The target was a bacterial ferredoxin.

Target sequence: MAKGKNVKHIINKSWCKGCGICVHFCPKQVLELNSDEKAVAVRPEDCIACKLCELRCPDLAIQILVEEE

Starting minibinder: SDLTETFYLFADAFRDNLLDAGVDVDKLDEGLELFDNENYDEALEAFEEVADEYAEKGDPEKGERAKRKFRKNIELVKDS

Predicted starting complex, target first:
Amino acid sequence: MAKGKNVKHIINKSWCKGCGICVHFCPKQVLELNSDEKAVAVRPEDCIACKLCELRCPDLAIQILVEEE
Amino acid sequence: SDLTETFYLFADAFRDNLLDAGVDVDKLDEGLELFDNENYDEALEAFEEVADEYAEKGDPEKGERAKRKFRKNIELVKDS
């Protein structure tokens, strides 16, 4: 549970190639491809901080930072 | 497991990035065979060599991130 923490989805759009792996496998559907076919967090409040999208990205474009407040 | 599937998804797609950079993928395949046999420490060593070559032939920042990603993936699988 990420409640009471900041979860930041840092996505390097120049590295992202729009493969869609992170979108397809996100359990909370936090991520989508935008009109440029780049991954973006559209529902970041639903993120459970599993970090699997960071681990899956073959282009190394996603970083998940979990910060306590 | 989700962690094992996650690792294979990454490794299969990352192979194409290695090929594009001119990195020899034989060491990646060696690491995957070791991973399949649950020889995680040896697998990680092979994956780190791949990441070091990617840093040299491709992009140093991406290579260092790949190295951290291989280590994190292996640690998660070992703990699961």

All structures and outcomes here were predicted by computation, and none was measured in an experiment.

## Candidate 1: A13G+R68D+E75D

In the starting design, A13G+R68D+E75D seemed highly favorable to predicted binding. Binder Ala13 had rested against target Pro58, which glycine only grazed, while binder Phe14 reached target Leu60 and binder Asp20 formed a salt bridge with target Lys17. Removing the methyl may have let helix 1 settle differently. Positions 68 and 75 made no lasting contact, but their contribution could not be separated. This became the reference.

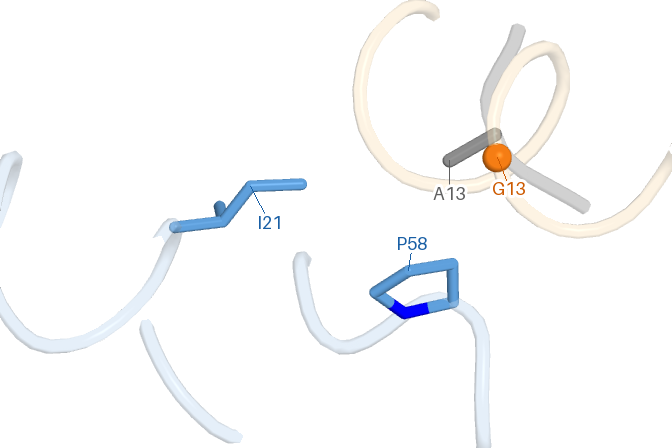
A13G beside target Ile21 and Pro58, with the old side chain gray, the new one orange and target residues blue. Each close-up shows one of several predicted models, with close polar atoms joined by dashes; some don't hold up in repeat predictions, and the text doesn't count them.

## Candidate 2: N17I

With N17I, the modelled association deteriorated sharply. Binder Asn17, in helix 1, had hydrogen-bonded to target Asp59 and the Pro58 backbone. Isoleucine merely leaned on Asp59, probably leaving those polar groups without a partner.

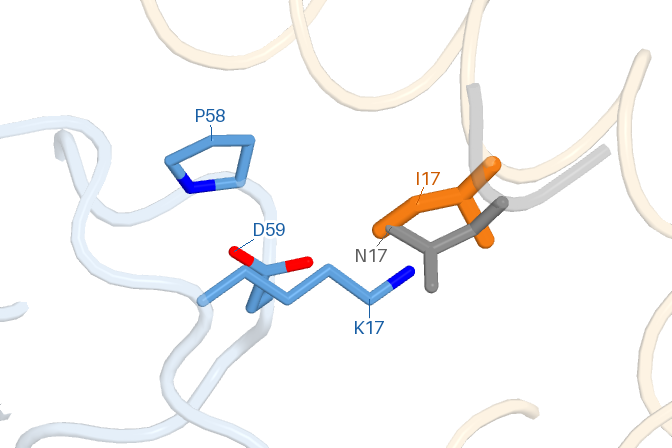
N17I near target Lys17, Pro58 and Asp59.

## Candidate 3: R65L

Binding was computed for R65L, which helped, and this became the reference. In helix 4, leucine kept arginine's contact with target Trp15 but gave up its hydrogen bond to the Leu60 backbone. A compact hydrophobic group may suit the indole better. Binder Lys69 also traded backbone hydrogen bonds for a salt bridge with target Glu54, and binder Asn73 bonded to the target's Leu55 backbone.

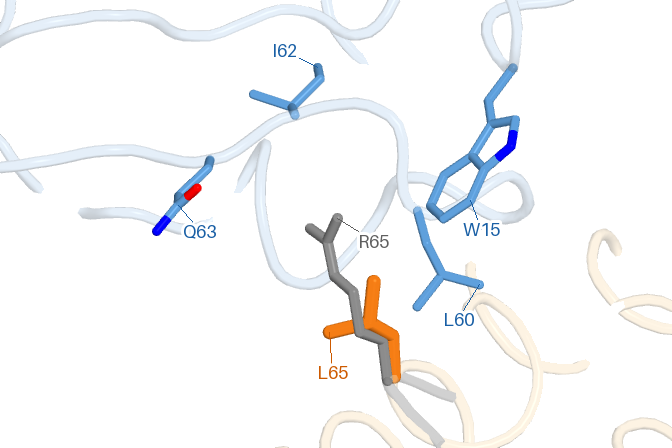
R65L near target Trp15, Leu60, Ile62 and Gln63.

## Candidate 4: T6M+N17D

Applied to the reference, T6M+N17D yielded a much looser predicted binder. Methionine still lay against target Leu55 and Arg56 but lacked threonine's hydrogen bond to Arg56. Binder Asp17 lost asparagine's bonds to target Pro58 and Asp59, plausibly because a carboxylate cannot donate a hydrogen bond and repels another acid. Either mutation could have been responsible.

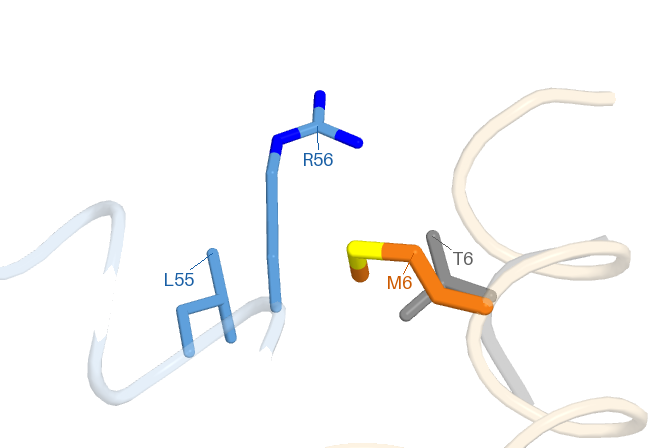
T6M near target Leu55 and Arg56, with the old binder overlaid on the new pose.

## Candidate 5: D59H+K69V

The D59H+K69V variant was predicted to bind better and became the reference. Binder Val69 gave up lysine's salt bridge to target Glu54 but touched Leu55 as well as Leu60, suggesting that this patch rewards hydrophobic cover. In the binder's loop, Asp59 had only brushed target Trp15, and histidine made no stable contact. Neither mutation was tried alone.

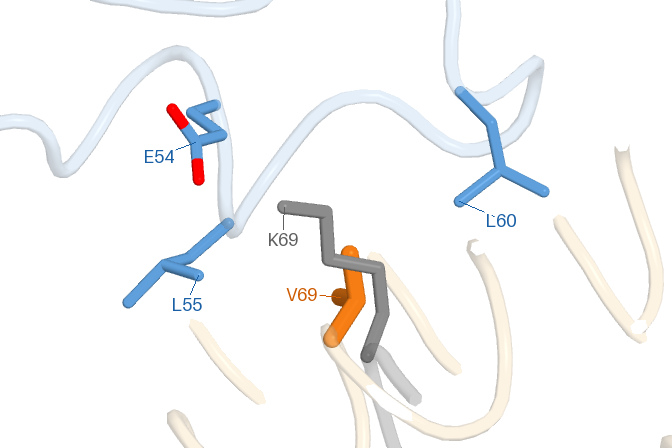
K69V near target Glu54, Leu55 and Leu60.

## Candidate 6: K62R

The modelled interaction with the target was essentially unaffected by K62R, so the reference stayed. Like lysine, arginine lay against target Trp15 and Leu60 from helix 4. It added a hydrogen bond to the target's Asp59 backbone, with no evident benefit.

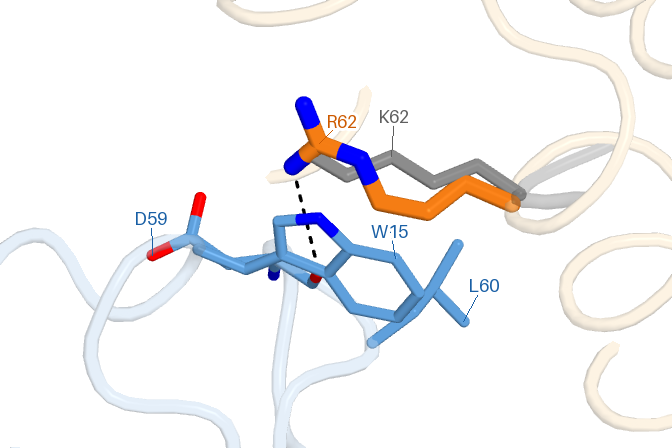
K62R near target Trp15, Asp59 and Leu60.

## Candidate 7: V69T

Placed in the reference, V69T seemed inconsequential for predicted binding and was not kept. Threonine has nearly the same branched shape as valine and preserved the contacts with target Leu55 and Leu60, which may explain why its hydroxyl was tolerated.

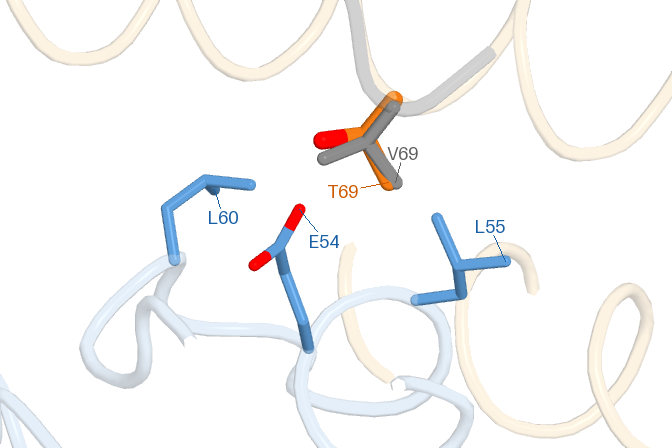
V69T near target Glu54, Leu55 and Leu60.

## Candidate 8: K62Y

With K62Y, the computed association deteriorated greatly. Tyrosine retained lysine's contacts with target Trp15 and Leu60. Binder Ala66 came off Leu60, but that had happened harmlessly with V69T, so the contacts did not explain the drop. The lost positive charge or the rigid ring may have mattered.

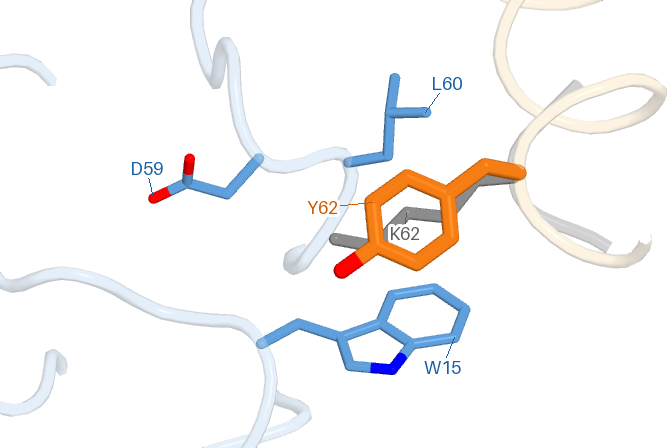
K62Y near target Trp15, Asp59 and Leu60.

## Candidate 9: L9M+K62L

Binding was modelled for L9M+K62L, which hurt it badly. Binder Leu9, in helix 1, had touched target Ile21, Phe25 and Arg56, and methionine lost Ile21. Binder Leu62 still met target Trp15 and Leu60 but, like tyrosine, carried no charge. The cost could have come from either site.

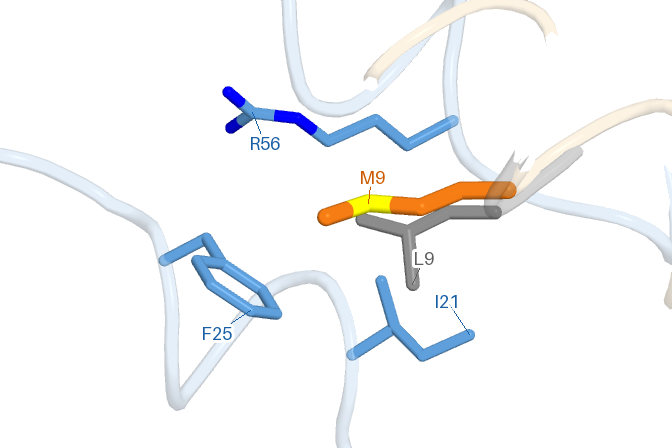
L9M near target Ile21, Phe25 and Arg56.

## Candidate 10: L3A+E5I+K72E

L3A+E5I+K72E yielded a binder predicted to match the reference, which was retained. In helix 1, Ala3 lost leucine's marginal contact with target Leu52, and Ile5 only skimmed target Phe25, where glutamate had rested. Binder Glu72 stayed on target Leu55 but replaced a salt bridge to Glu54 with like charges side by side. These contacts may have been peripheral, unless the mutations offset one another.

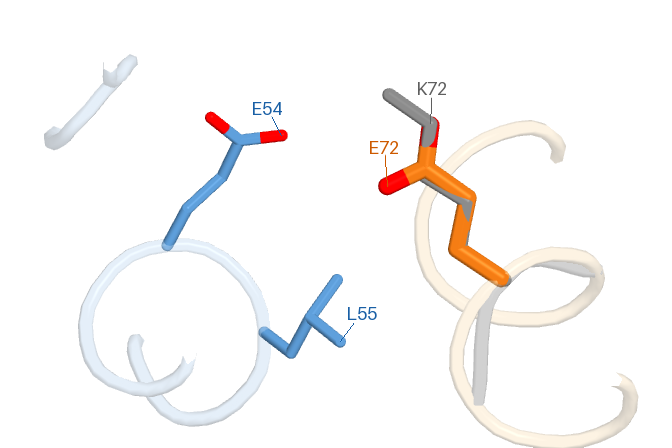
K72E near target Glu54 and Leu55.

## Candidate 11: L9F+L28F

The L9F+L28F variant was predicted to bind worse. Binder Phe9 reached target Ile21, Phe25 and Arg56 as leucine had, but binder Glu5 left Phe25, perhaps crowded by the ring. Position 28, in helix 2, had no lasting target contact before or after, though an effect through the binder's fold remained possible.

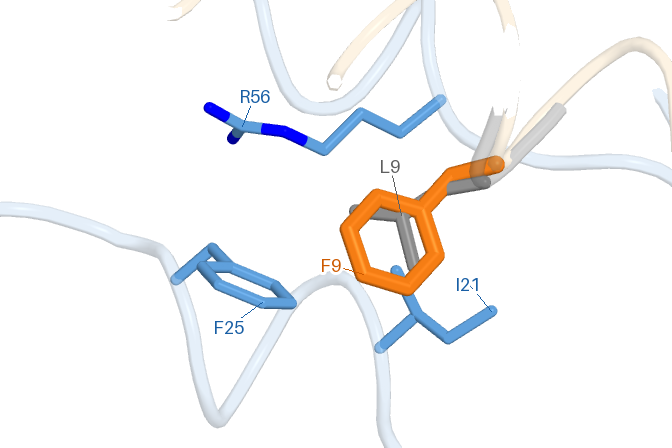
L9F near target Ile21, Phe25 and Arg56.

## Candidate 12: F10M+E61A

The predicted interaction between the target and the F10M+E61A variant suffered heavily. Binder Phe10, in helix 1, had spanned target Arg56, Cys57, Pro58 and Leu60, whereas methionine held only Arg56. Binder Ala61 also lost glutamate's contact with target Trp15. Removing a broad ring from the target loop was a plausible cause, although it was not isolated.

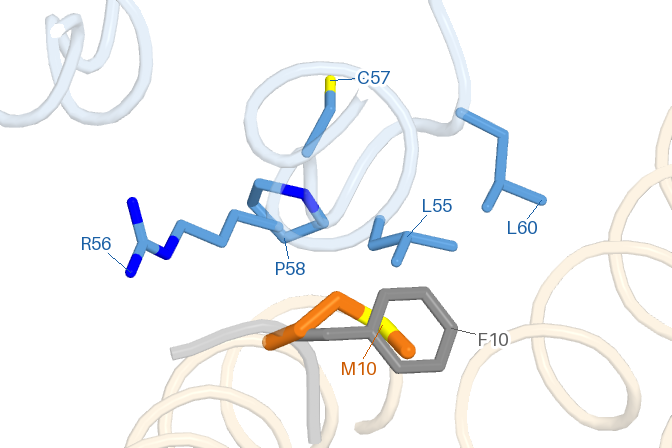
F10M near target Leu55, Arg56, Cys57, Pro58 and Leu60.

## Candidate 13: T6L

In the reference, T6L seemed strongly unfavorable to predicted binding. Binder Thr6 had sat against target Leu55 and Arg56 and hydrogen-bonded to the arginine. Leucine lost that bond and exchanged Leu55 for Phe25, while binder Leu9 came off Arg56. Consistent with the T6M candidate, this site appeared to prefer a small polar side chain.

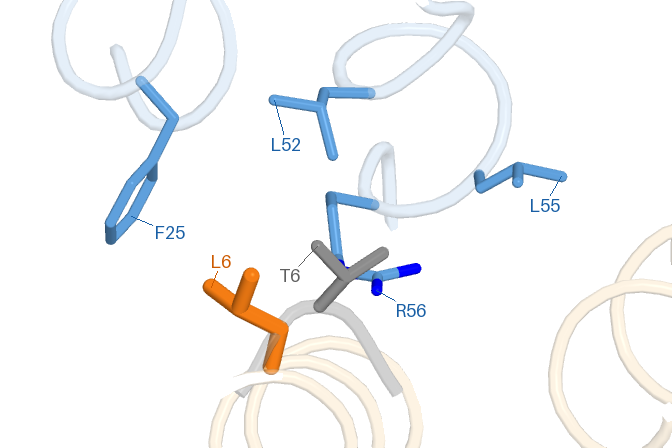
T6L near target Phe25, Leu52, Leu55 and Arg56.

## Candidate 14: F14L+K62Q

With F14L+K62Q, the modelled association deteriorated. Binder Phe14 had lightly touched target Pro58 and Leu60, and leucine grazed only Pro58. Binder Gln62 kept lysine's packing and bonded to the target's Asp59 backbone, just as arginine had without penalty. That pointed again to charge at position 62, though F14L may have contributed.

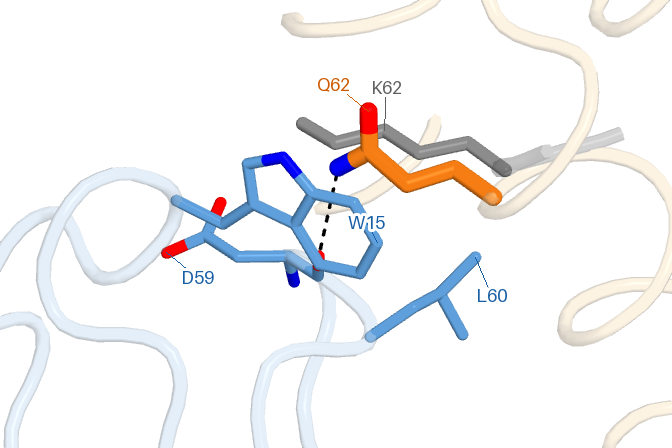
K62Q near target Trp15, Asp59 and Leu60.

## Candidate 15: G13F+F14H+E61Q

Binding was computed for G13F+F14H+E61Q, which hurt it severely. Binder Phe13 pressed on target Ile21 and Pro58, His14 replaced a light touch with a hydrogen bond to the Pro58 backbone, and Gln61 stayed on target Trp15. However, binder Glu5, Thr6 and Leu9 lost target Phe25, Leu55 and Ile21, respectively. Bulk in place of glycine may have displaced helix 1, but the mutations were not separated.

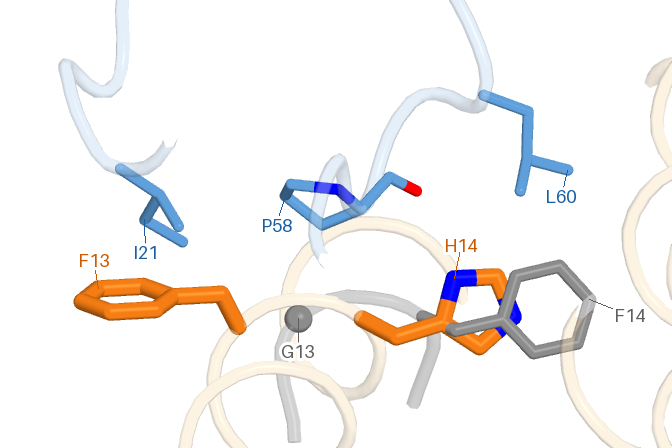
G13F+F14H near target Ile21, Pro58 and Leu60.

## Candidate 16: G13L+N17K+K62V

Applied to the reference, G13L+N17K+K62V yielded a far looser predicted binder. It could not be placed reliably on the target, so its contacts were unknown. Possible causes included crowding at target Pro58, a lysine replacing the hydrogen-bonding asparagine next to the target's own Lys17, and the lost charge at binder position 62.

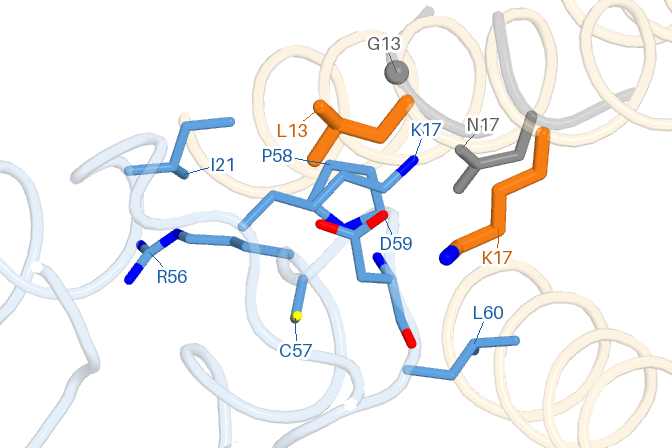
G13L+N17K overlaid on the earlier design's pose, near target Lys17, Ile21, Pro58 and Asp59.

## Candidate 17: N17T+V69I

The N17T+V69I variant was predicted to bind about as well as the reference and did not replace it. Binder Thr17 lost the hydrogen bond to target Lys17 but kept those to Asp59 and the Pro58 backbone, which isoleucine and aspartate had lacked. Binder Ile69 held target Leu55 and Leu60 and extended to Glu54. Both mutations appeared to preserve the chemistry that mattered.

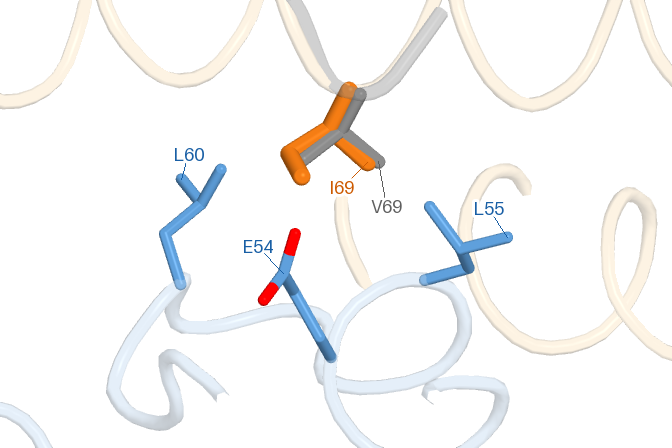
V69I near target Glu54, Leu55 and Leu60.

## The resulting design

The best design was candidate 5, which carried A13G+D59H+R65L+R68D+K69V+E75D. It was predicted to bind far better than the start, with a confidently modelled interface.

Final sequence: SDLTETFYLFADGFRDNLLDAGVDVDKLDEGLELFDNENYDEALEAFEEVADEYAEKGHPEKGELAKDVFRKNIDLVKDS

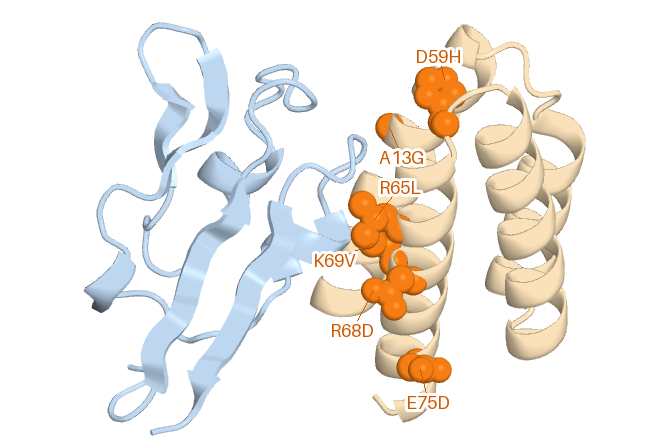
The final complex, with the target pale blue, the binder pale orange and side chains that differ from the start as orange spheres.

On binder helix 1, the predictions favored a small hydrogen-bonding residue at position 6 for target Arg56, and asparagine or threonine at 17 for target Asp59 and the Pro58 backbone. Evidence from combined mutations also favored leucine at 9 against target Ile21 and Phe25, phenylalanine at 10 across the target's Arg56 to Leu60 stretch, and glycine at 13 beside Pro58.

On helix 4, they favored lysine or arginine at 62 and leucine at 65 over target Trp15 and Leu60, with a beta-branched residue such as valine at 69 against target Leu55 and Leu60. Binder positions 3, 5 and 72 appeared more forgiving. The changes to avoid, by these predictions, were hydrophobic replacements at 6 or 17 and, less certainly, a charge at 17, bulk at 13, loss of the ring at 10 and an uncharged residue at 62.